Scientist: The target is a Sel1 repeat protein from Neisseriaceae, possibly a single domain of it: MTSEFHPFQQLLTRAKAGDAECFYAVAVCYTTAYGVAADNEQALYWYKKAWKHQHDSETAMAIARIYFHQHNTRNAVYWLEKAVDLGDACAAFEYVQHLMNKKKIKSDILLWQLLTKVVASPDISDEQRNQAFDMIKELSKQ

The starting minibinder is: DRRRRRRRRRRRRPLKKFRQGIRRVRRARAAGGDGDPRAVARLIARLILQYLRQLNRVDAEER

Co-folded model of the target and the binder:
């Protein structure tokens, strides 16, 4: 009964009317249960519409996180790679972390290129930067 | 011309600001910050409400 005054409902009404600047926000509402029950399928639908309107690394990362949560690693990595291609250092960190967790510890030109960008980036946390330095150290032992 | 550029800047960036705010909340969680889940939810709710208000303001200015 109060849903029509809730910011989610206003955003959803505008998104359904084709206001593309509301697509990402509606998807966030569905992933965080803001004004609506959490629904990853609806979140995916609206994130993908946002992506189609404007390729943005945070949108690709949001999609990847949903697929990781669903244990759909293939689709998760596909969207993670989209974010990496857009130059997102947080995505690069997660991608390297994924590759190293599969026990692909052998030196690889891509791994070195990604880690170099990660440690230099102002967009990751100090903890993530320290973890990236640890990964570089492990690769150097090979 | 300066006034027109300031208005365009205010209108062009609300989505970017919103995405960056959500990114910062997600970064804080990934860095191992053990935030109260209700505090995280309140942060996200505030960002969503702020974004809707900015959209409404931009729409009103276009009339």
């Amino acid at each position: 009964m109060t849903s029509e005054f809730h910011p989610f409902q206003q955003l959803l009404t505008r998104a359904k009317a084709g206001d593309a600047e509301c697509f990402y926000a509606v998807a966030v509402c569905y992933t965080t249960a803001y004004g609506v029950a959490a629904d990853n399928e609806q979140a995916l639908y609206w994130y993908k519409k946002a992506w189609k309107h404007q390729h943005d690394s945070e949108t690709a990362m949001a999609i990847a996180r949903i697929y990781f949560h669903q244990h759909n690693t293939r689709n998760a990595v596909y969207w993670l790679e989209k974010a990496v291609d857009l130059g997102d250092a947080c995505a690069a960190f997660e991608y390297v972390q994924h590759l190293m967790n599969k026990k692909k510890i052998k030196s690889d030109i891509l791994l070195w290129q990604l880690l170099t960008k990660v440690v230099a980036s102002p967009d990751i946390s100090d903890e993530q930067r320290n973890q990236a330095f640890d990964m570089i150290k492990e690769l150097s032992k090979q | 011309d300066r006034r027109r550029r300031r208005r365009r800047r205010r209108r062009r960036r609300p989505l970017k600001k919103f995405r960056q705010g959500i990114r910062r909340v997600r970064r804080a969680r990934a860095a191992g910050g053990d935030g109260d889940p209700r505090a995280v939810a309140r942060l996200i709710a505030r960002l969503i409400l702020q974004y809707l208000r900015q959209l409404n303001r931009v729409d009103a200015e276009e009339r």

Colleague: Every structure and outcome here reflects how a predictive model sees the interface, and none is a laboratory measurement.

Scientist: What happens with serine in place of the binder's Leu15, alanine in place of Phe18 and tyrosine in place of Asp59?

Colleague: Predicted binding is sharply reduced, and the model cannot place the binder reliably. Phe18, in the first helix, originally rests on the target's Tyr24 and Ala25, with Leu15 grazing that area. Asp59, in the second helix, pairs with the target's Arg14. Lost hydrophobic bulk may be responsible, but the substitutions cannot be separated.

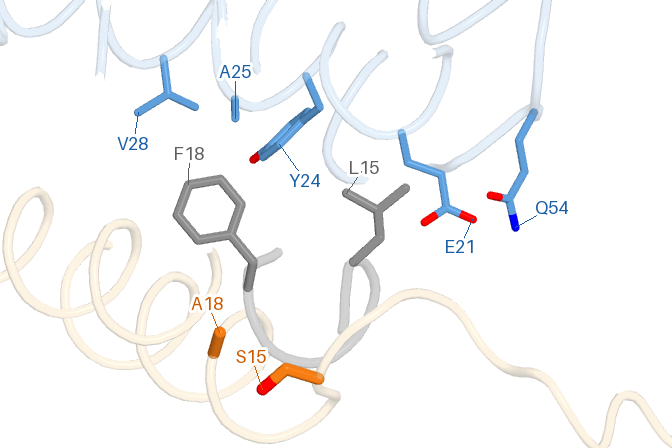
Ala18 and Ser15, overlaid on the earlier pose near the target's Tyr24 and Ala25, with old side chains gray, new ones orange and target residues blue. Dashes in these pictures mark polar contacts in a single prediction; the discussion ignores those that don't recur across predictions.

Scientist: And glutamine in place of Arg19, valine in place of Ile22 and isoleucine in place of Leu55?

Colleague: Predicted binding is essentially unchanged. Gln19 trades a salt bridge to the target's Asp56 for a hydrogen bond, Val22 only brushes the target's Tyr24, and Ile55 still lies against its Arg14. The starting design stays.

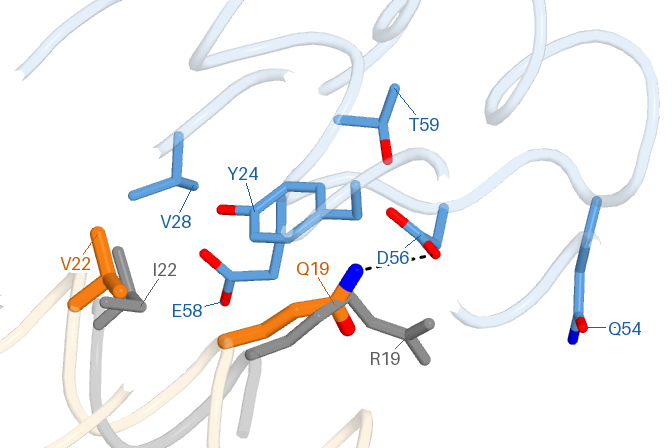
Gln19 and Val22 with the target's Tyr24, Val28, Asp56 and Glu58.

Scientist: What about lysine in place of Arg19, aspartate in place of Leu55 and alanine in place of Asp59?

Colleague: The modelled interaction holds about level. Lys19 keeps the salt bridge to the target's Asp56. Ala59 gives up the one to its Arg14, but Asp55 takes it over, perhaps compensating despite sitting near the target's negative Asp19.

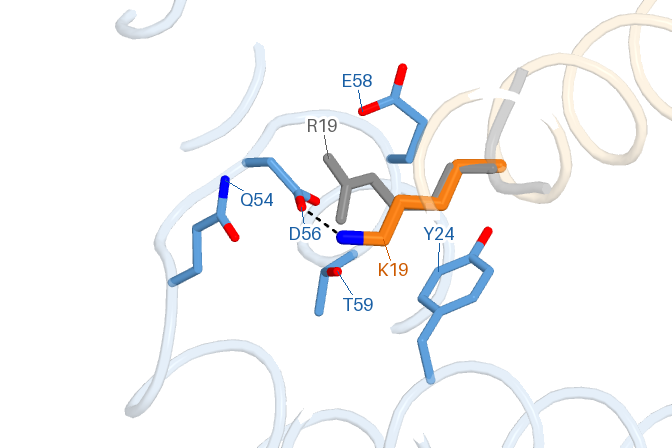
Lys19 with the target's Tyr24, Asp56 and Glu58.

Scientist: What does tyrosine in place of Phe18 do alone?

Colleague: The modelled interaction gets much weaker. The ring still meets the target's Tyr24 and Ala25, so the contacts don't explain the drop. Possibly the added hydroxyl fits poorly in this nonpolar spot.

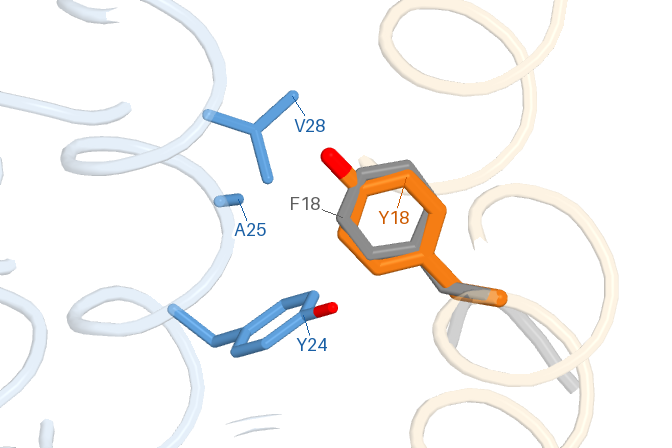
Tyr18 with the target's Tyr24, Ala25 and Val28.

Scientist: And tyrosine in place of Phe18 together with lysine in place of Arg23 and glycine in place of Arg26?

Colleague: Predicted binding is again greatly reduced. The binder shifts, and Tyr18 loses steady contact. Lys23 pairs with the target's Asp56 instead of its Glu58 and Asp88, while Gly26 lacks arginine's hydrogen bond to the target's Tyr47. The tyrosine alone could account for the decline.

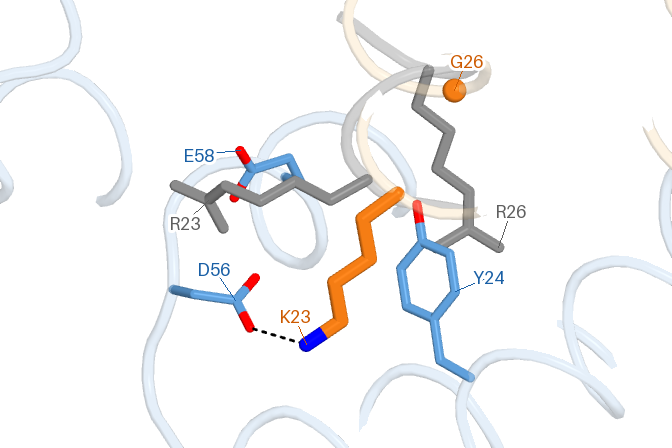
Lys23 and Gly26 near the target's Tyr24, Asp56 and Glu58, with the old binder overlaid on the new pose.

Scientist: How does serine in place of Leu52, in the second helix, fare?

Colleague: It leaves predicted binding about unchanged. Leucine covers the target's Pro7, Gln10 and Leu11, whereas serine hydrogen-bonds to Gln10. The binder's Asn56 also bonds to Gln10 and its Tyr51 reaches Leu11, which may offset the lost packing.

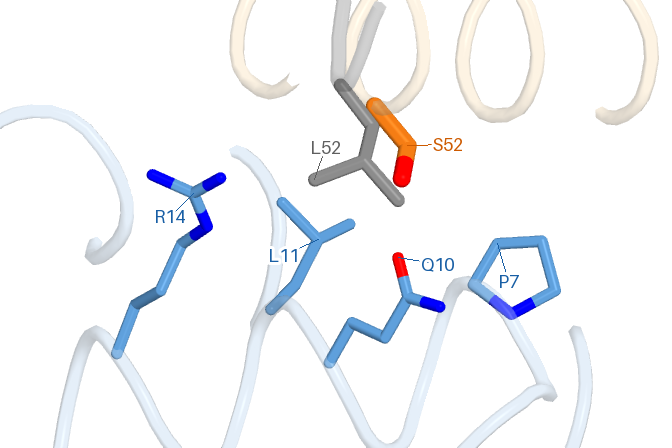
Ser52 with the target's Pro7, Gln10 and Leu11.

Scientist: What about phenylalanine in place of Arg19?

Colleague: The modelled interaction gets stronger, making this the best design so far. The ring lies against the target's Tyr24, Asp56 and Glu58, and the binder's Arg12 takes over the salt bridge to Asp56. The design plausibly gains a broad packing surface while keeping that charge paired.

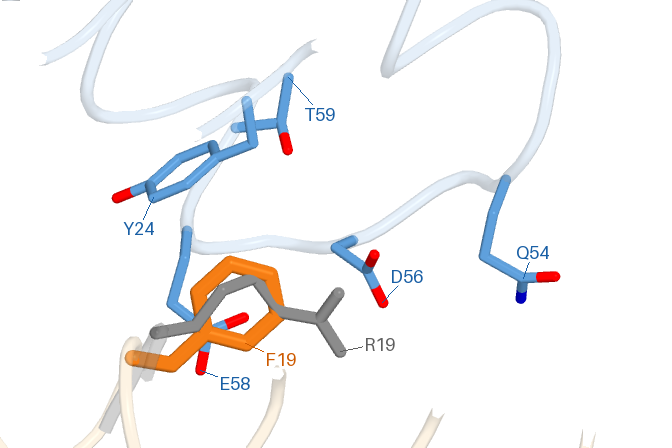
Phe19 with the target's Tyr24, Asp56 and Glu58.

Scientist: Building on that, what of glutamine in place of Arg11, tyrosine in place of Arg12 and isoleucine in place of Leu52?

Colleague: Predicted binding is reduced. The arginines' salt bridges to the target's Asp19 and Asp56 disappear, and neither replacement makes steady contact. Ile52 keeps the target's Pro7 and Leu11 but misses Gln10. Since position 52 tolerates serine, the lost charges are the likelier cause.

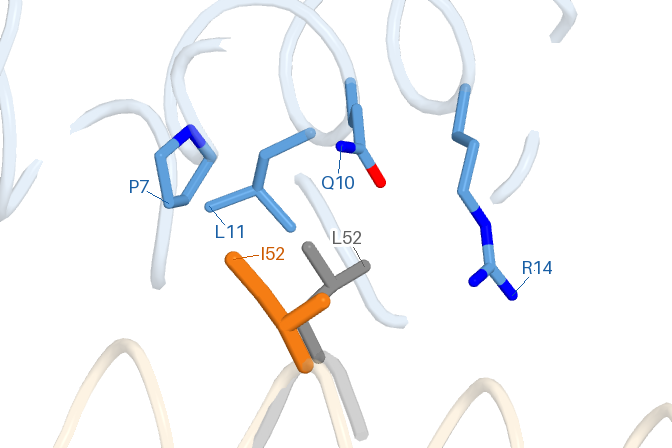
Ile52 with the target's Pro7, Gln10 and Leu11.

Scientist: And leucine in place of Phe19?

Colleague: The modelled interaction gets weaker. Leucine touches the same target residues, but the binder's Arg12 loses its bridge to Asp56. A flat ring may suit this surface better than a branched chain.

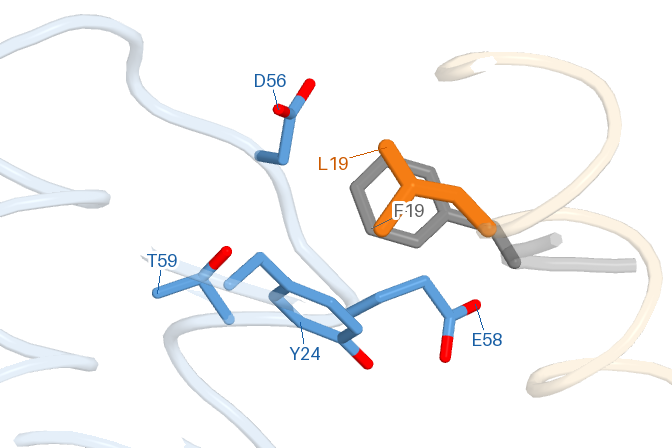
Leu19 with the target's Tyr24, Asp56 and Glu58.

Scientist: What follows from leucine in place of both Ile44 and Ile48, with phenylalanine in place of Leu55?

Colleague: Predicted binding is heavily reduced, with no dependable placement of the binder. Beforehand, Ile44 sits on the target's Thr32, Ile48 on its Val28, Cys29 and Tyr34, and Leu55 on its Arg14 and Glu21. Side-chain shape may matter along this helix, though no single substitution can be blamed.

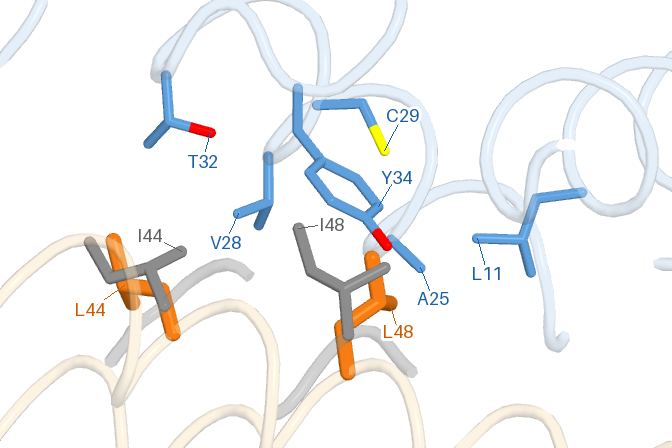
Leu48 and Leu44, overlaid on the earlier pose near the target's Val28, Cys29, Thr32 and Tyr34.

Scientist: How about lysine in place of Arg11?

Colleague: Predicted binding stays much the same. Lysine keeps the salt bridge to the target's Asp19 and the contact with its Glu21, so either positive side chain seems to serve.

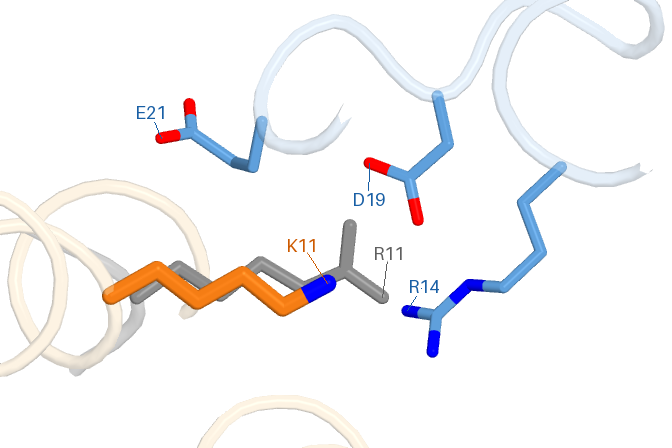
Lys11 with the target's Arg14, Asp19 and Glu21.

Scientist: And tryptophan in place of Arg26, methionine in place of Ile44 and isoleucine in place of Leu55?

Colleague: The modelled interaction barely changes. Trp26 packs against the target's Arg65, removing a meeting of like charges. Met44 keeps the target's Thr32, and Ile55 keeps its Arg14 but loses Glu21. The design with only Phe19 changed remains the best so far.

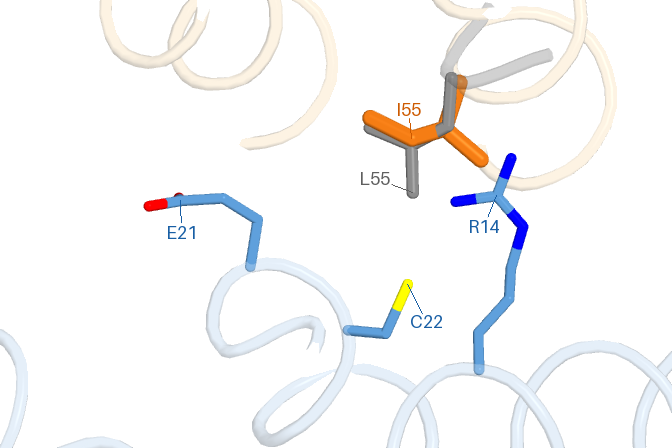
Ile55 with the target's Arg14, Glu21 and Cys22.

Scientist: What does tyrosine in place of Phe19 do?

Colleague: Predicted binding is about unchanged. The ring keeps its contacts and adds a hydrogen bond to the target's Asp56. Unlike position 18, this spot offers the hydroxyl a polar partner, which may be why it is tolerated.

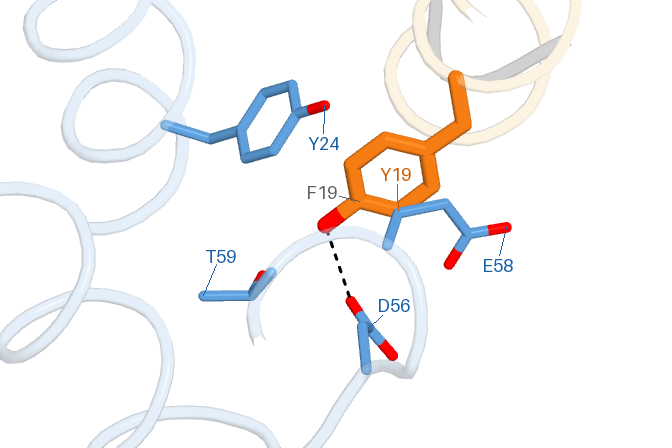
Tyr19 with the target's Tyr24, Asp56 and Glu58.

Scientist: And leucine in place of Asn56?

Colleague: There is no real change in predicted binding. Leucine only skims the target's Gln10 and Arg14, so asparagine's hydrogen bond to Arg14 appears dispensable.

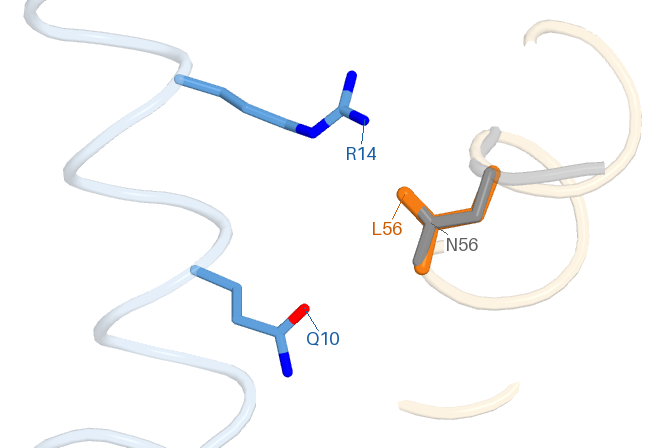
Leu56 with the target's Gln10 and Arg14.

Scientist: What about leucine in place of Phe18, asparagine in place of Ala41 and phenylalanine in place of Tyr51?

Colleague: Predicted binding is improved, and this becomes the best design so far. Leu18 stays on the target's Tyr24 and Ala25, while the binder's Ile22 now settles against Tyr24 and Val28. Asn41 reaches the target's Thr32, where alanine had no steady contact. Phe51 gives up a hydrogen bond to the backbone of the target's Glu21 and packs on its Leu11 and Ala25. A snugger nonpolar fit is plausible, but the credit belongs to the set.

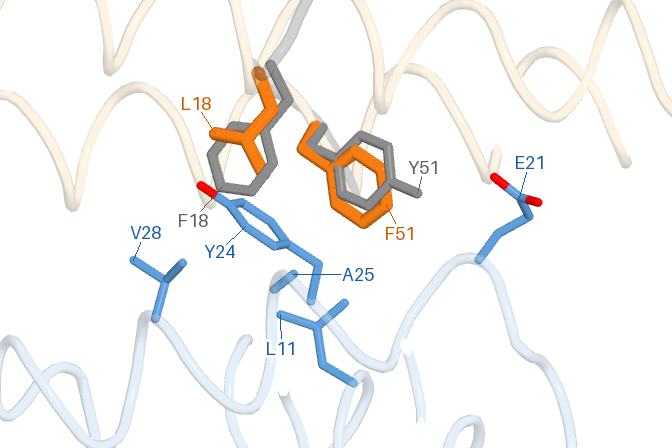
Phe51 and Leu18 with the target's Leu11, Glu21, Tyr24, Ala25 and Val28.

Scientist: From there, what of leucine in place of Arg3, proline in place of Phe19 and glutamine in place of Arg27?

Colleague: The modelled interaction gets far weaker. Position 3 makes no steady contact either way. Pro19 and the binder's Arg12 both lose the target's Asp56, and Gln27 lacks arginine's hydrogen bond to the backbone of the target's Asp123. Proline removes the aromatic ring and tends to disrupt helices, making it the main suspect.

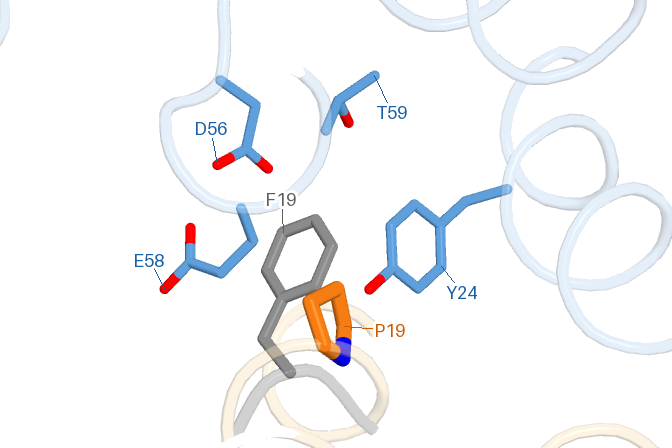
Pro19 with the target's Tyr24, Asp56 and Glu58.

Scientist: And glutamate in place of Arg12, leucine in place of Ile44 and valine in place of Leu55?

Colleague: Predicted binding is strongly reduced. Leu44 and Val55 still touch the target's Thr32 and Arg14, but Glu12 loses its Gln54 and Asp56, and the binder's Arg11 no longer pairs with Asp19. Reversing a charge beside the target's Asp56 is a likely cause, although Leu44 also appears in an earlier step with a large drop.

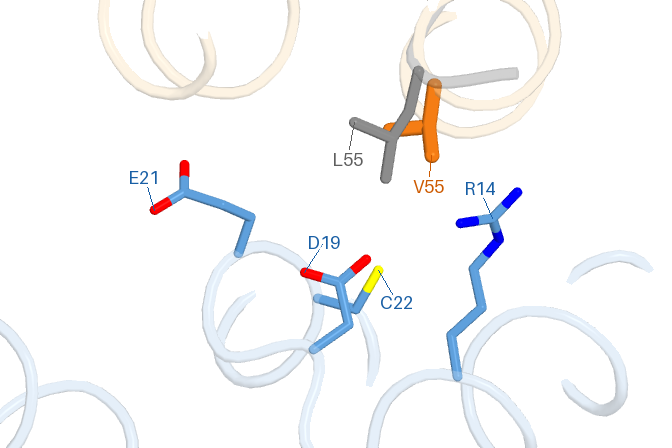
Val55 with the target's Arg14, Asp19, Glu21 and Cys22.

Scientist: Which design comes out best overall?

Colleague: The one carrying Leu18, Phe19, Asn41 and Phe51, which has a confidently modelled interface and better predicted binding than the start: DRRRRRRRRRRRRPLKKLFQGIRRVRRARAAGGDGDPRAVNRLIARLILQFLRQLNRVDAEER

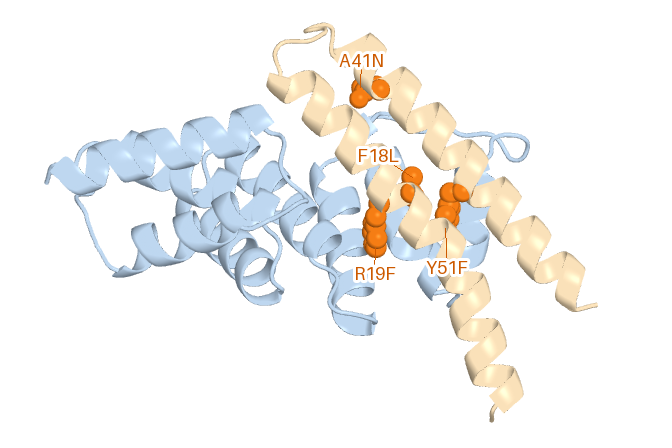
The final complex, with the target pale blue, the binder pale orange and side chains that differ from the start as orange spheres.

Scientist: So what does this target want from a binder?

Colleague: The predictions favor a nonpolar core, with the binder's Leu18, Ile22, Ile48 and Phe51 covering the target's Leu11, Tyr24, Ala25, Val28 and Tyr34, and Asn41 and Ile44 against its Thr32. Position 19 does best with phenylalanine or tyrosine. Around that core, they favor positive side chains at binder positions 11 and 12, facing the target's Asp19 and Asp56, while Arg23 pairs with its Glu58 and Asp88. Binder positions 26, 52 and 56 look more forgiving.

They argue against tyrosine at 18 and leucine at 19. On evidence from combined substitutions only, they also discourage shrinking 15 and 18 together, proline at 19, removing the positive charge at 12, and leucine at 44 or 48.